The starting design is a helical minibinder of 66 residues that rests its first and third helices against the target, an HTH arsR-type domain-containing protein from Terasakiella.

Target: MYINIMKYAIETFSALSDPIRLRCLSLLAVEGEVCICEFVYTLEEAQPKISRHMKSLKDAGLVQSRKEAQWMHFRISEHMSSWQEQAVGAAIVAMVDSEQSKEDAKRLKTMKNRPPR

Starting binder: MHPKKKLTGFDRIIAREILAILREALGIKDITLEEIEELFRTMTQEEVIEFLRRVLRAAREKRRAQ

Co-folded model of the target and the binder:
């Protein structure tokens, strides 16, 4: 029982402790919803690597996914605990005004043929 | 003008962060969480984030002046 609570906390903070995942969270903050292809384009990382990072965030309960046609879309979870919301909020506050986050948001706006919303 | 949107968990997260900064760092105590959330109902997500950025920059400037 108590071991499971500590494990969830470790998973949450481990999920937040990665530059790729922090960039993904920042993009989700600005865009609301982002698909795998958009992360791949923006971050210039291989699709399997992006998929693994998004699975890590999803398994920690920080993002949720939906499939529409051939696209997998992600958004920040509506079902986080209060302490997880605070952790994600702090991560966004730390990242959102960074040069990296602003560059990523700008690059995504240049993408052609983005999936429909 | 956007029609009023349904607030998301994200909007509530950011509203709480903005409120905390306004009250604790900037000394602005006459605003409520509900007022911030009401503003968000007519804002795009990009506008919400830009509001957070402006508040963060104001807090940093106040710390520097101290």
């Amino acid at each position: 029982m108590y071991i499971n609570i500590m494990k969830y906390a470790i998973e949450t903070f481990s999920a937040l402790s990665d530059p790729i995942r922090l960039r993904c969270l920042s993009l989700l903050a600005v865009e609301g919803e982002v698909c795998i292809c958009e992360f791949v384009y923006t971050l210039e990382e291989a699709q399997p690597k992006i998929s693994r990072h998004m699975k890590s965030l999803k398994d920690a309960g920080l993002v949720q996914s939906r499939k529409e046609a051939q696209w997998m879309h992600f958004r920040i979870s509506e079902h986080m605990s209060s302490w997880q919301e605070q952790a994600v909020g702090a991560a966004i506050v730390a990242m959102v005004d960074s040069e990296q986050s602003k560059e990523d948001a700008k690059r995504l706006k240049t993408m052609k043929n983005r999936p429909p919303r | 003008m956007h029609p009023k949107k349904k607030l998301t968990g994200f909007d509530r997260i950011i509203a709480r962060e903005i409120l905390a900064i306004l009250r604790e760092a900037l000394g602005i105590k006459d605003i409520t969480l509900e007022e911030i959330e009401e503003l968000f109902r007519t804002m795009t997500q990009e506008e919400v984030i830009e509001f957070l950025r402006r508040v963060l920059r104001a807090a940093r400037e106040k710390r520097r002046a101290q």

From helix 1, binder F10, I13, I14 and E17 lie against the target, while G9 hydrogen-bonds to target E78 and R16 pairs with target E85. Helix 3 lays I49, L52 and L56 across the target's A29, V30, V93 and V96, with polar and charged contacts around them.

All structures and binding changes here are computed predictions, not measurements. Each variant carries one mutation and is compared with the template, the best design so far.

If R12→I is built into helix 1, the target is predicted to find the binder a looser partner. The arginine only grazes target E78, and the variant cannot be placed reliably, so contacts offer little explanation.

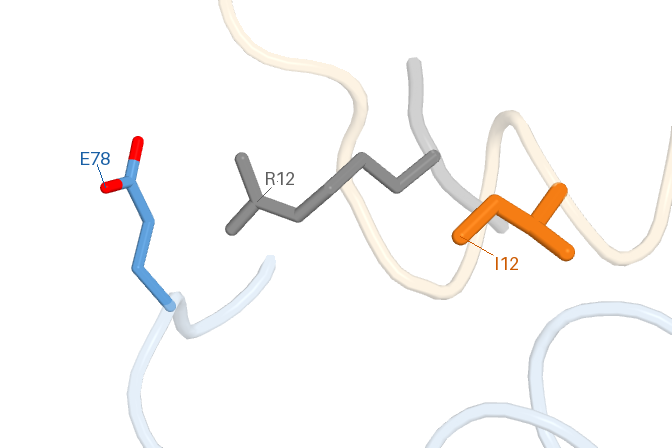
R12→I near target E78, with the old side chain gray, the new one orange and target residues blue, as in every close-up. These views use one predicted model apiece and draw its polar contacts as dashes; only those that persist from model to model count as bonds in the text.

The predicted effect of E17→G is negative. The glutamate lies against target G89 and V93, and the variant's pose is uncertain. Glycine removes that side chain and may also destabilize helix 1.

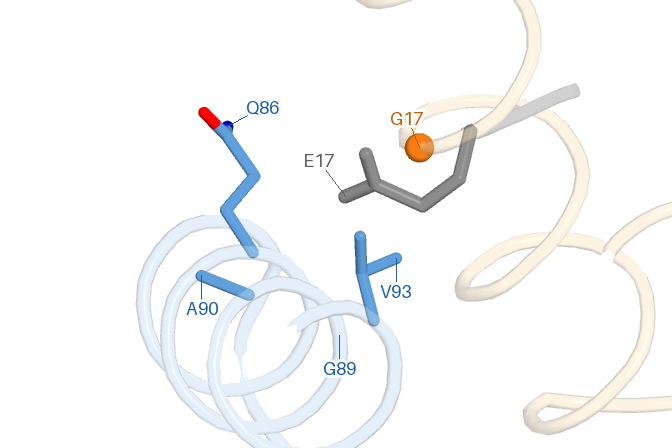
E17→G beside target G89 and V93.

R60→K, in helix 3, seems inconsequential for modelled binding. The arginine's salt bridge to target D97 dwindles to a faint touch with lysine, suggesting that this particular pairing is dispensable. The template keeps R60.

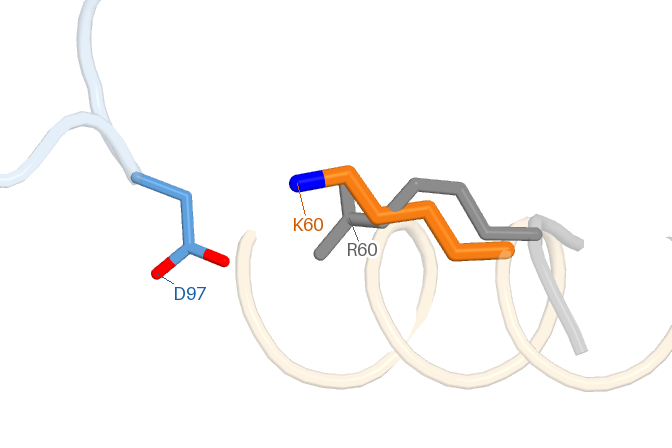
R60→K beside target D97.

For F10→K, the prediction is a large loss of binding. The phenylalanine sits against target A29, I76 and I92, and no dependable pose emerges with lysine. Putting a charge among these nonpolar residues is probably costly.

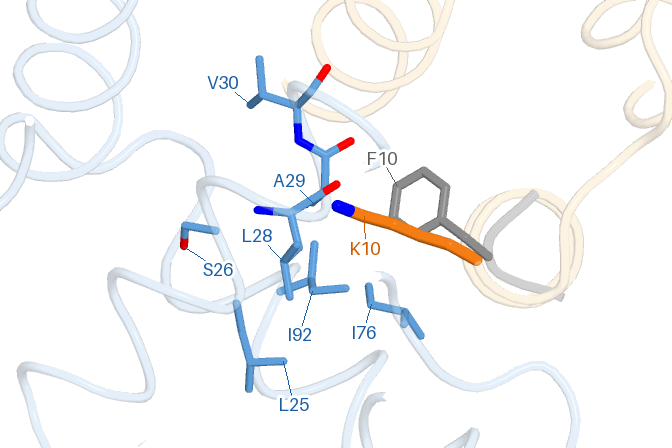
F10→K, overlaid on the template's pose, among target A29, I76 and I92.

As for E46→W, the binder is expected to bind about as well as before. This helix 3 position trades a salt bridge with target K109 for packing on target V30, while binder I14 loses target I92. Gains and losses may cancel, and E46 stays.

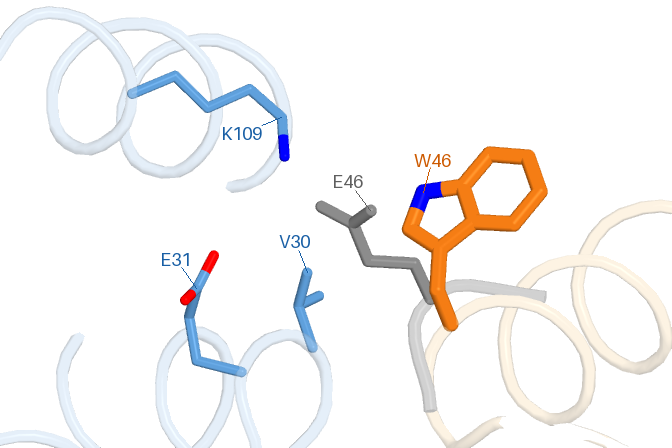
E46→W near target V30 and K109.

For this binder, R53→H greatly hinders predicted binding. From helix 3, the arginine hydrogen-bonds to the backbone of target V96 and lies along V96 and D97. The variant has no trustworthy pose; histidine, shorter and mostly neutral, may be unable to fill both roles.

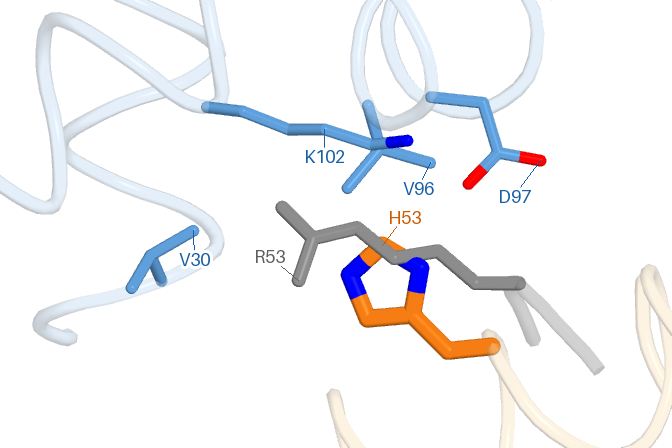
R53→H beside target V96 and D97.

With L52→R, the target should find the binder a looser partner, according to the prediction. The leucine covers target V93 and V96, and the variant's placement is unresolved. Two valines likely make poor company for a charged group.

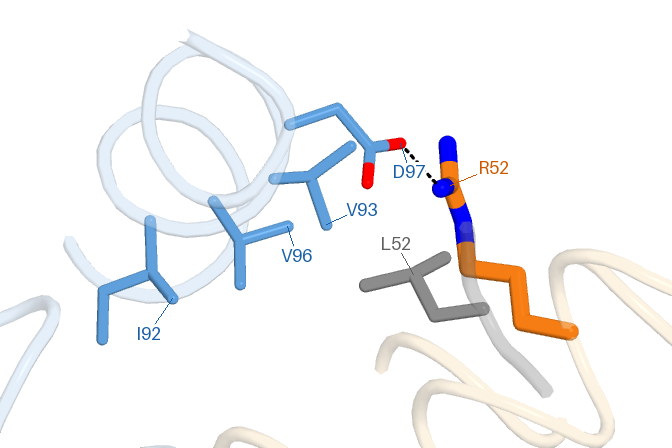
L52→R facing target V93 and V96.

The computed effect of E17→Q is positive. Glutamine rests on target G89 and V93 just as glutamate does, although binder F10 loses target I92. The contacts do not explain the gain, but a neutral amide is plausibly easier to bury here than a carboxylate. This variant becomes the template.

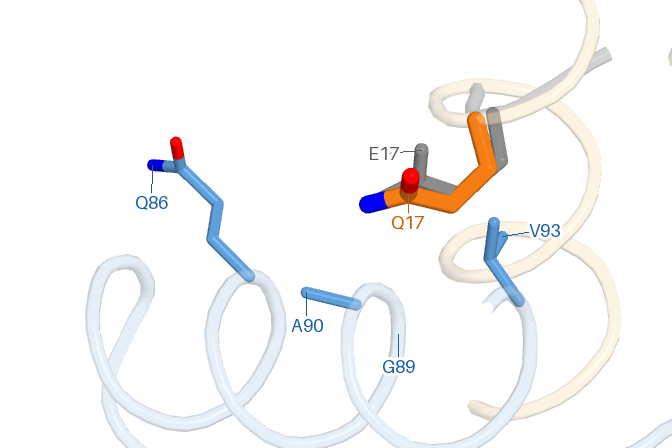
E17→Q beside target G89 and V93.

R53→N appears strongly unfavorable to modelled binding, and leaves the pose in doubt. Asparagine can donate hydrogen bonds, but is probably too short to reproduce arginine's hold on target V96 and D97.

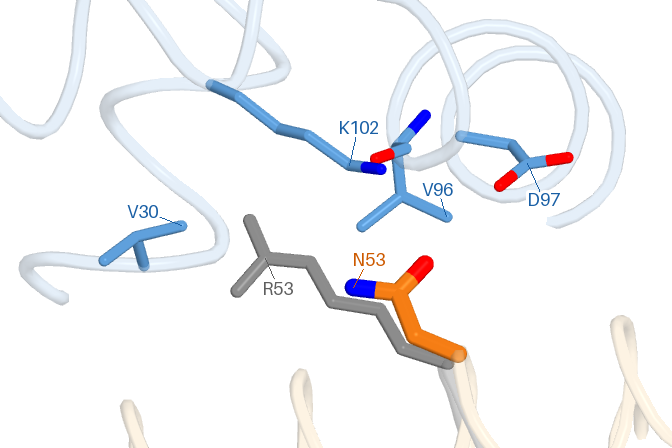
R53→N beside target V96 and D97.

I49→N brings a large predicted loss. The isoleucine nestles among target A29, V30 and V96, and the variant finds no convincing position. An amide there would presumably give up water without finding good hydrogen-bond partners.

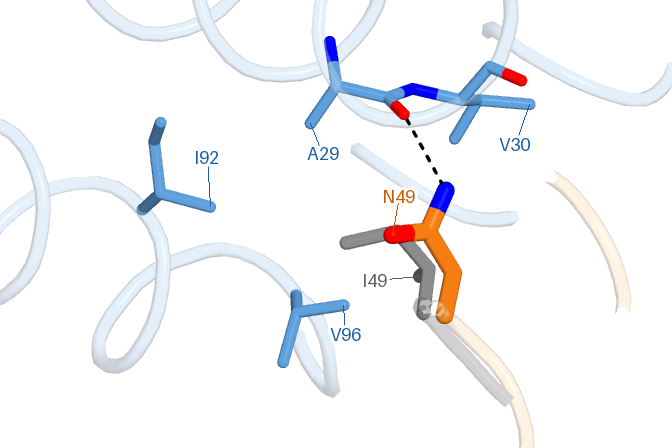
I49→N among target A29, V30 and V96.

With Q45→V, the binder ends up binding far worse in the prediction. The glutamine, in helix 3, hydrogen-bonds to the backbone of target L28 and A29. The variant's pose is unreliable, but valine's side chain cannot form such bonds, which may account for the drop.

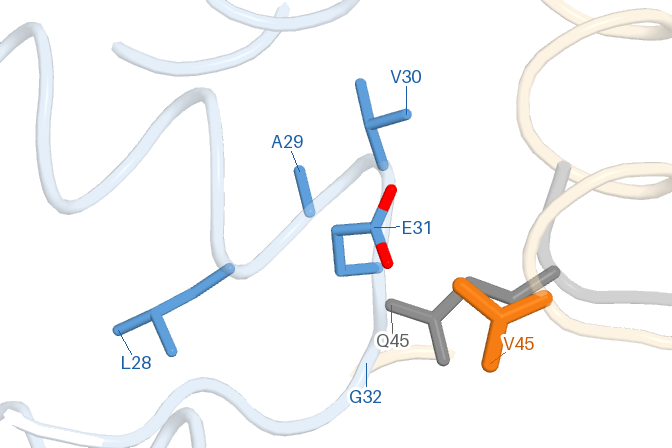
Q45→V beside target L28 and A29.

R53→Y hinders computed binding. Tyrosine preserves the hydrogen bond to target V96 and the packing on V96 and D97, and binder R12 gains a salt bridge to target E85. However, binder I14, Q45 and E46 lose contacts with target I92, A29 and K109, respectively. Reach may explain why tyrosine costs less than histidine or asparagine, though it lacks arginine's charge and flexibility.

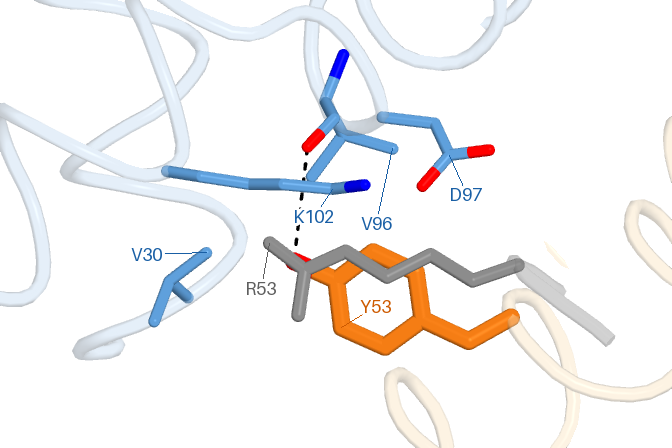
R53→Y beside target V96 and D97.

If R57→M is introduced into helix 3, the target is expected to hold the binder more loosely. The salt bridge with target D97 disappears, methionine finds no lasting contact, and binder R53 stops packing on D97. A positive charge seems useful here.

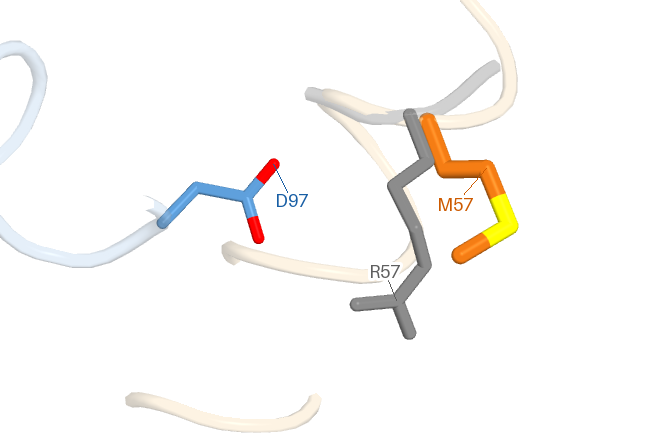
R57→M near target D97.

The modelled effect of T8→Y is negative. This loop threonine just brushes target E78, whereas tyrosine lies against it. The contacts leave the loss unexplained, a reminder that more contact need not mean a better design.

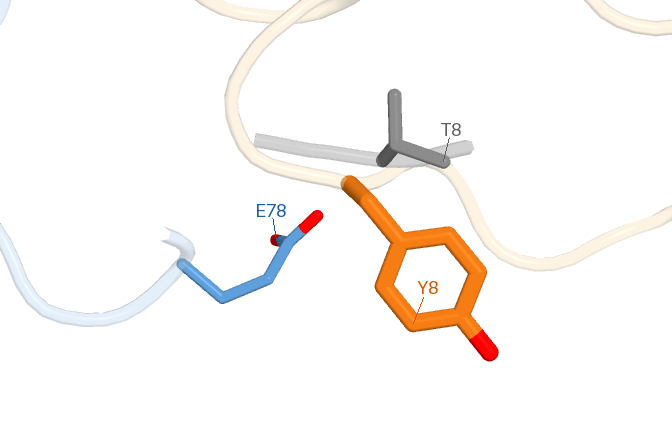
T8→Y beside target E78.

R53→S looks highly unfavorable to predicted binding. Serine hydrogen-bonds to target D97 but gives up arginine's packing and its bond to the V96 backbone. Binder I49 also loses target V96, while F10 regains target I92. One small polar contact apparently cannot replace a long side chain.

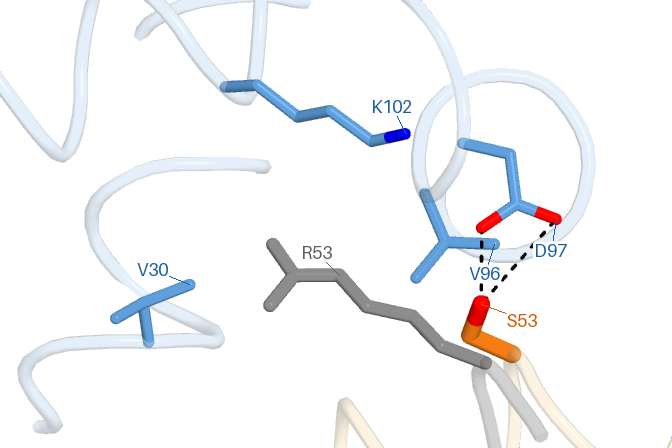
R53→S beside target V96 and D97.

F10→K, now in the Q17 template, gives a large computed loss. Lysine still lies against target A29 and I76, and adds a hydrogen bond to the A29 backbone. Yet binder Q45 loses its bonds to target L28 and A29, and I14 loses target I92. The lysine may be competing with Q45 for the same stretch of backbone.

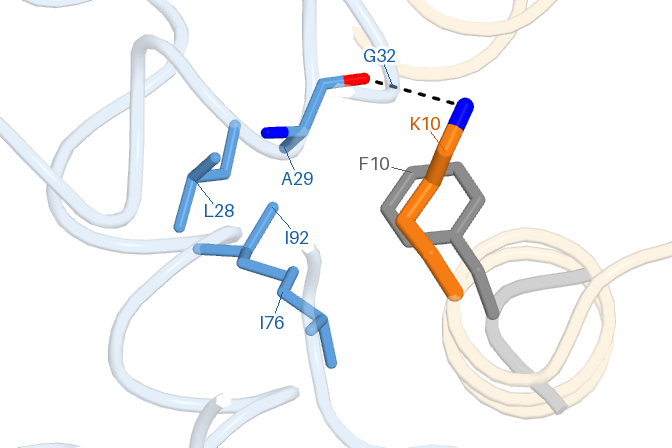
F10→K near target L28, A29 and I76.

As for L56→I, the binder is predicted to bind better. Both side chains rest on target V93. Elsewhere, binder Q45 loses its bond to target L28 and its packing on A29, I49 loses target V96, and R57 approaches the like-charged target K102. None of this explains the gain, though isoleucine's shape may suit V93. The mutation joins the template.

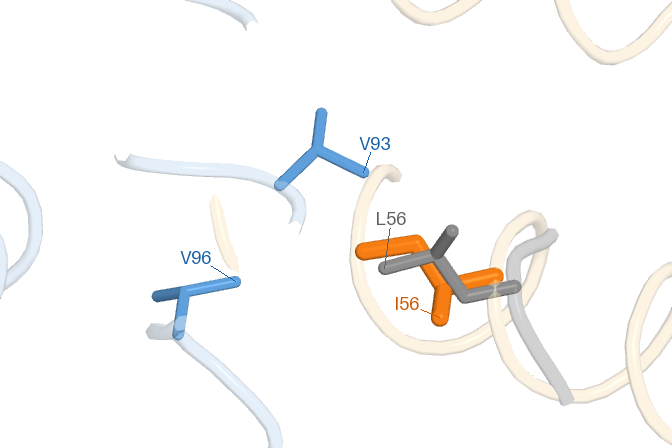
L56→I beside target V93 and V96.

Q45→R helps modelled binding. In this template, glutamine hydrogen-bonds to the backbone of target A29 and touches G32. Arginine keeps both contacts and restores the bond to target L28, probably because its long side chain offers several donors to backbone carbonyls. It is carried forward.

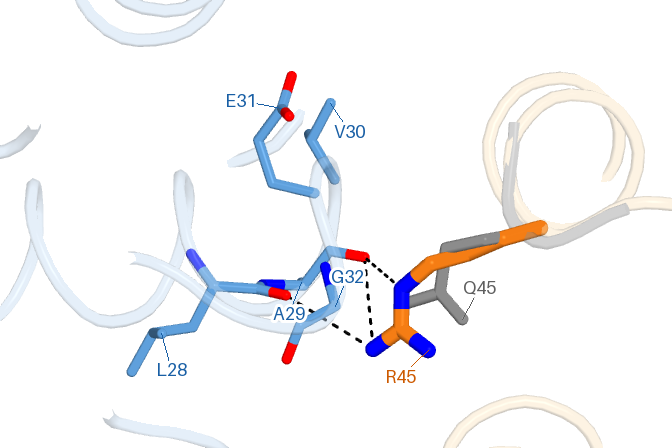
Q45→R beside target L28, A29 and G32.

With R45→G, the target is predicted to find the binder a far looser partner. Glycine forfeits the bonds to target L28 and A29 and the packing on G32, scarcely reaching V30. Binder F10 gains target L28, V88 and I92, but G9 loses its bond to target E78, and I14 and R57 lose packing. As with valine, the missing side-chain donors are a likely cause.

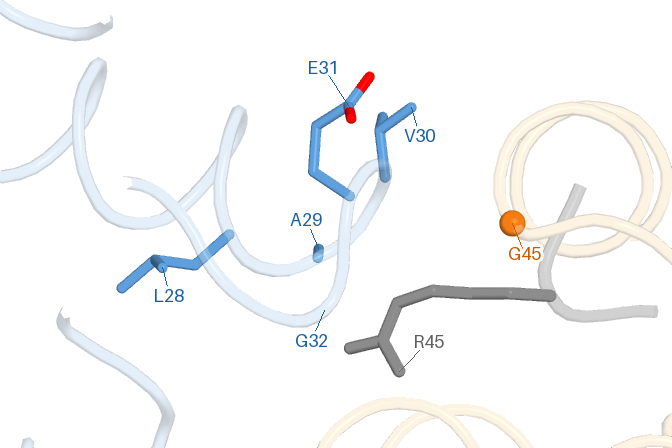
R45→G near target L28, A29, V30 and G32.

The best design combines E17→Q, L56→I and Q45→R. It is predicted to bind far better than the start, and its interface is modelled with confidence.

Final binder: MHPKKKLTGFDRIIARQILAILREALGIKDITLEEIEELFRTMTREEVIEFLRRVIRAAREKRRAQ

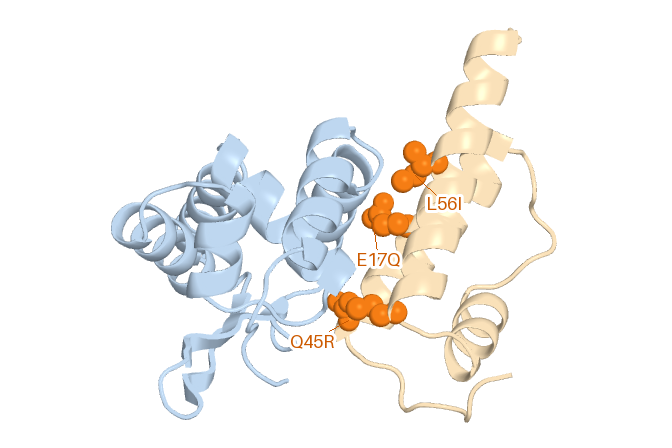
The final complex, with the target pale blue, the binder pale orange and the mutated side chains as orange spheres.

For this target, the predictions favor a nonpolar center flanked by long hydrogen-bond donors. The center takes phenylalanine at binder position 10, against target A29 and I76, and aliphatic side chains at 49, 52 and 56, over target A29, V30, V96 and V93, with isoleucine preferred to leucine at 56. At binder position 17, facing target G89 and V93, neutral glutamine does best among the residues tried.

On the flanks, the predictions favor arginine at binder position 45 for the backbone of target L28 and A29, at 53 for target V96 and D97, and at 57 for its salt bridge to D97. Binder positions 46 and 60 appear more forgiving. The changes to avoid are charged or polar residues in place of F10, I49 or L52, short side chains at 45 or 53, glycine at 17 and removal of the charge at 57. Isoleucine at 12 and tyrosine at 8 are also disfavored, even though the original residues hardly meet the target.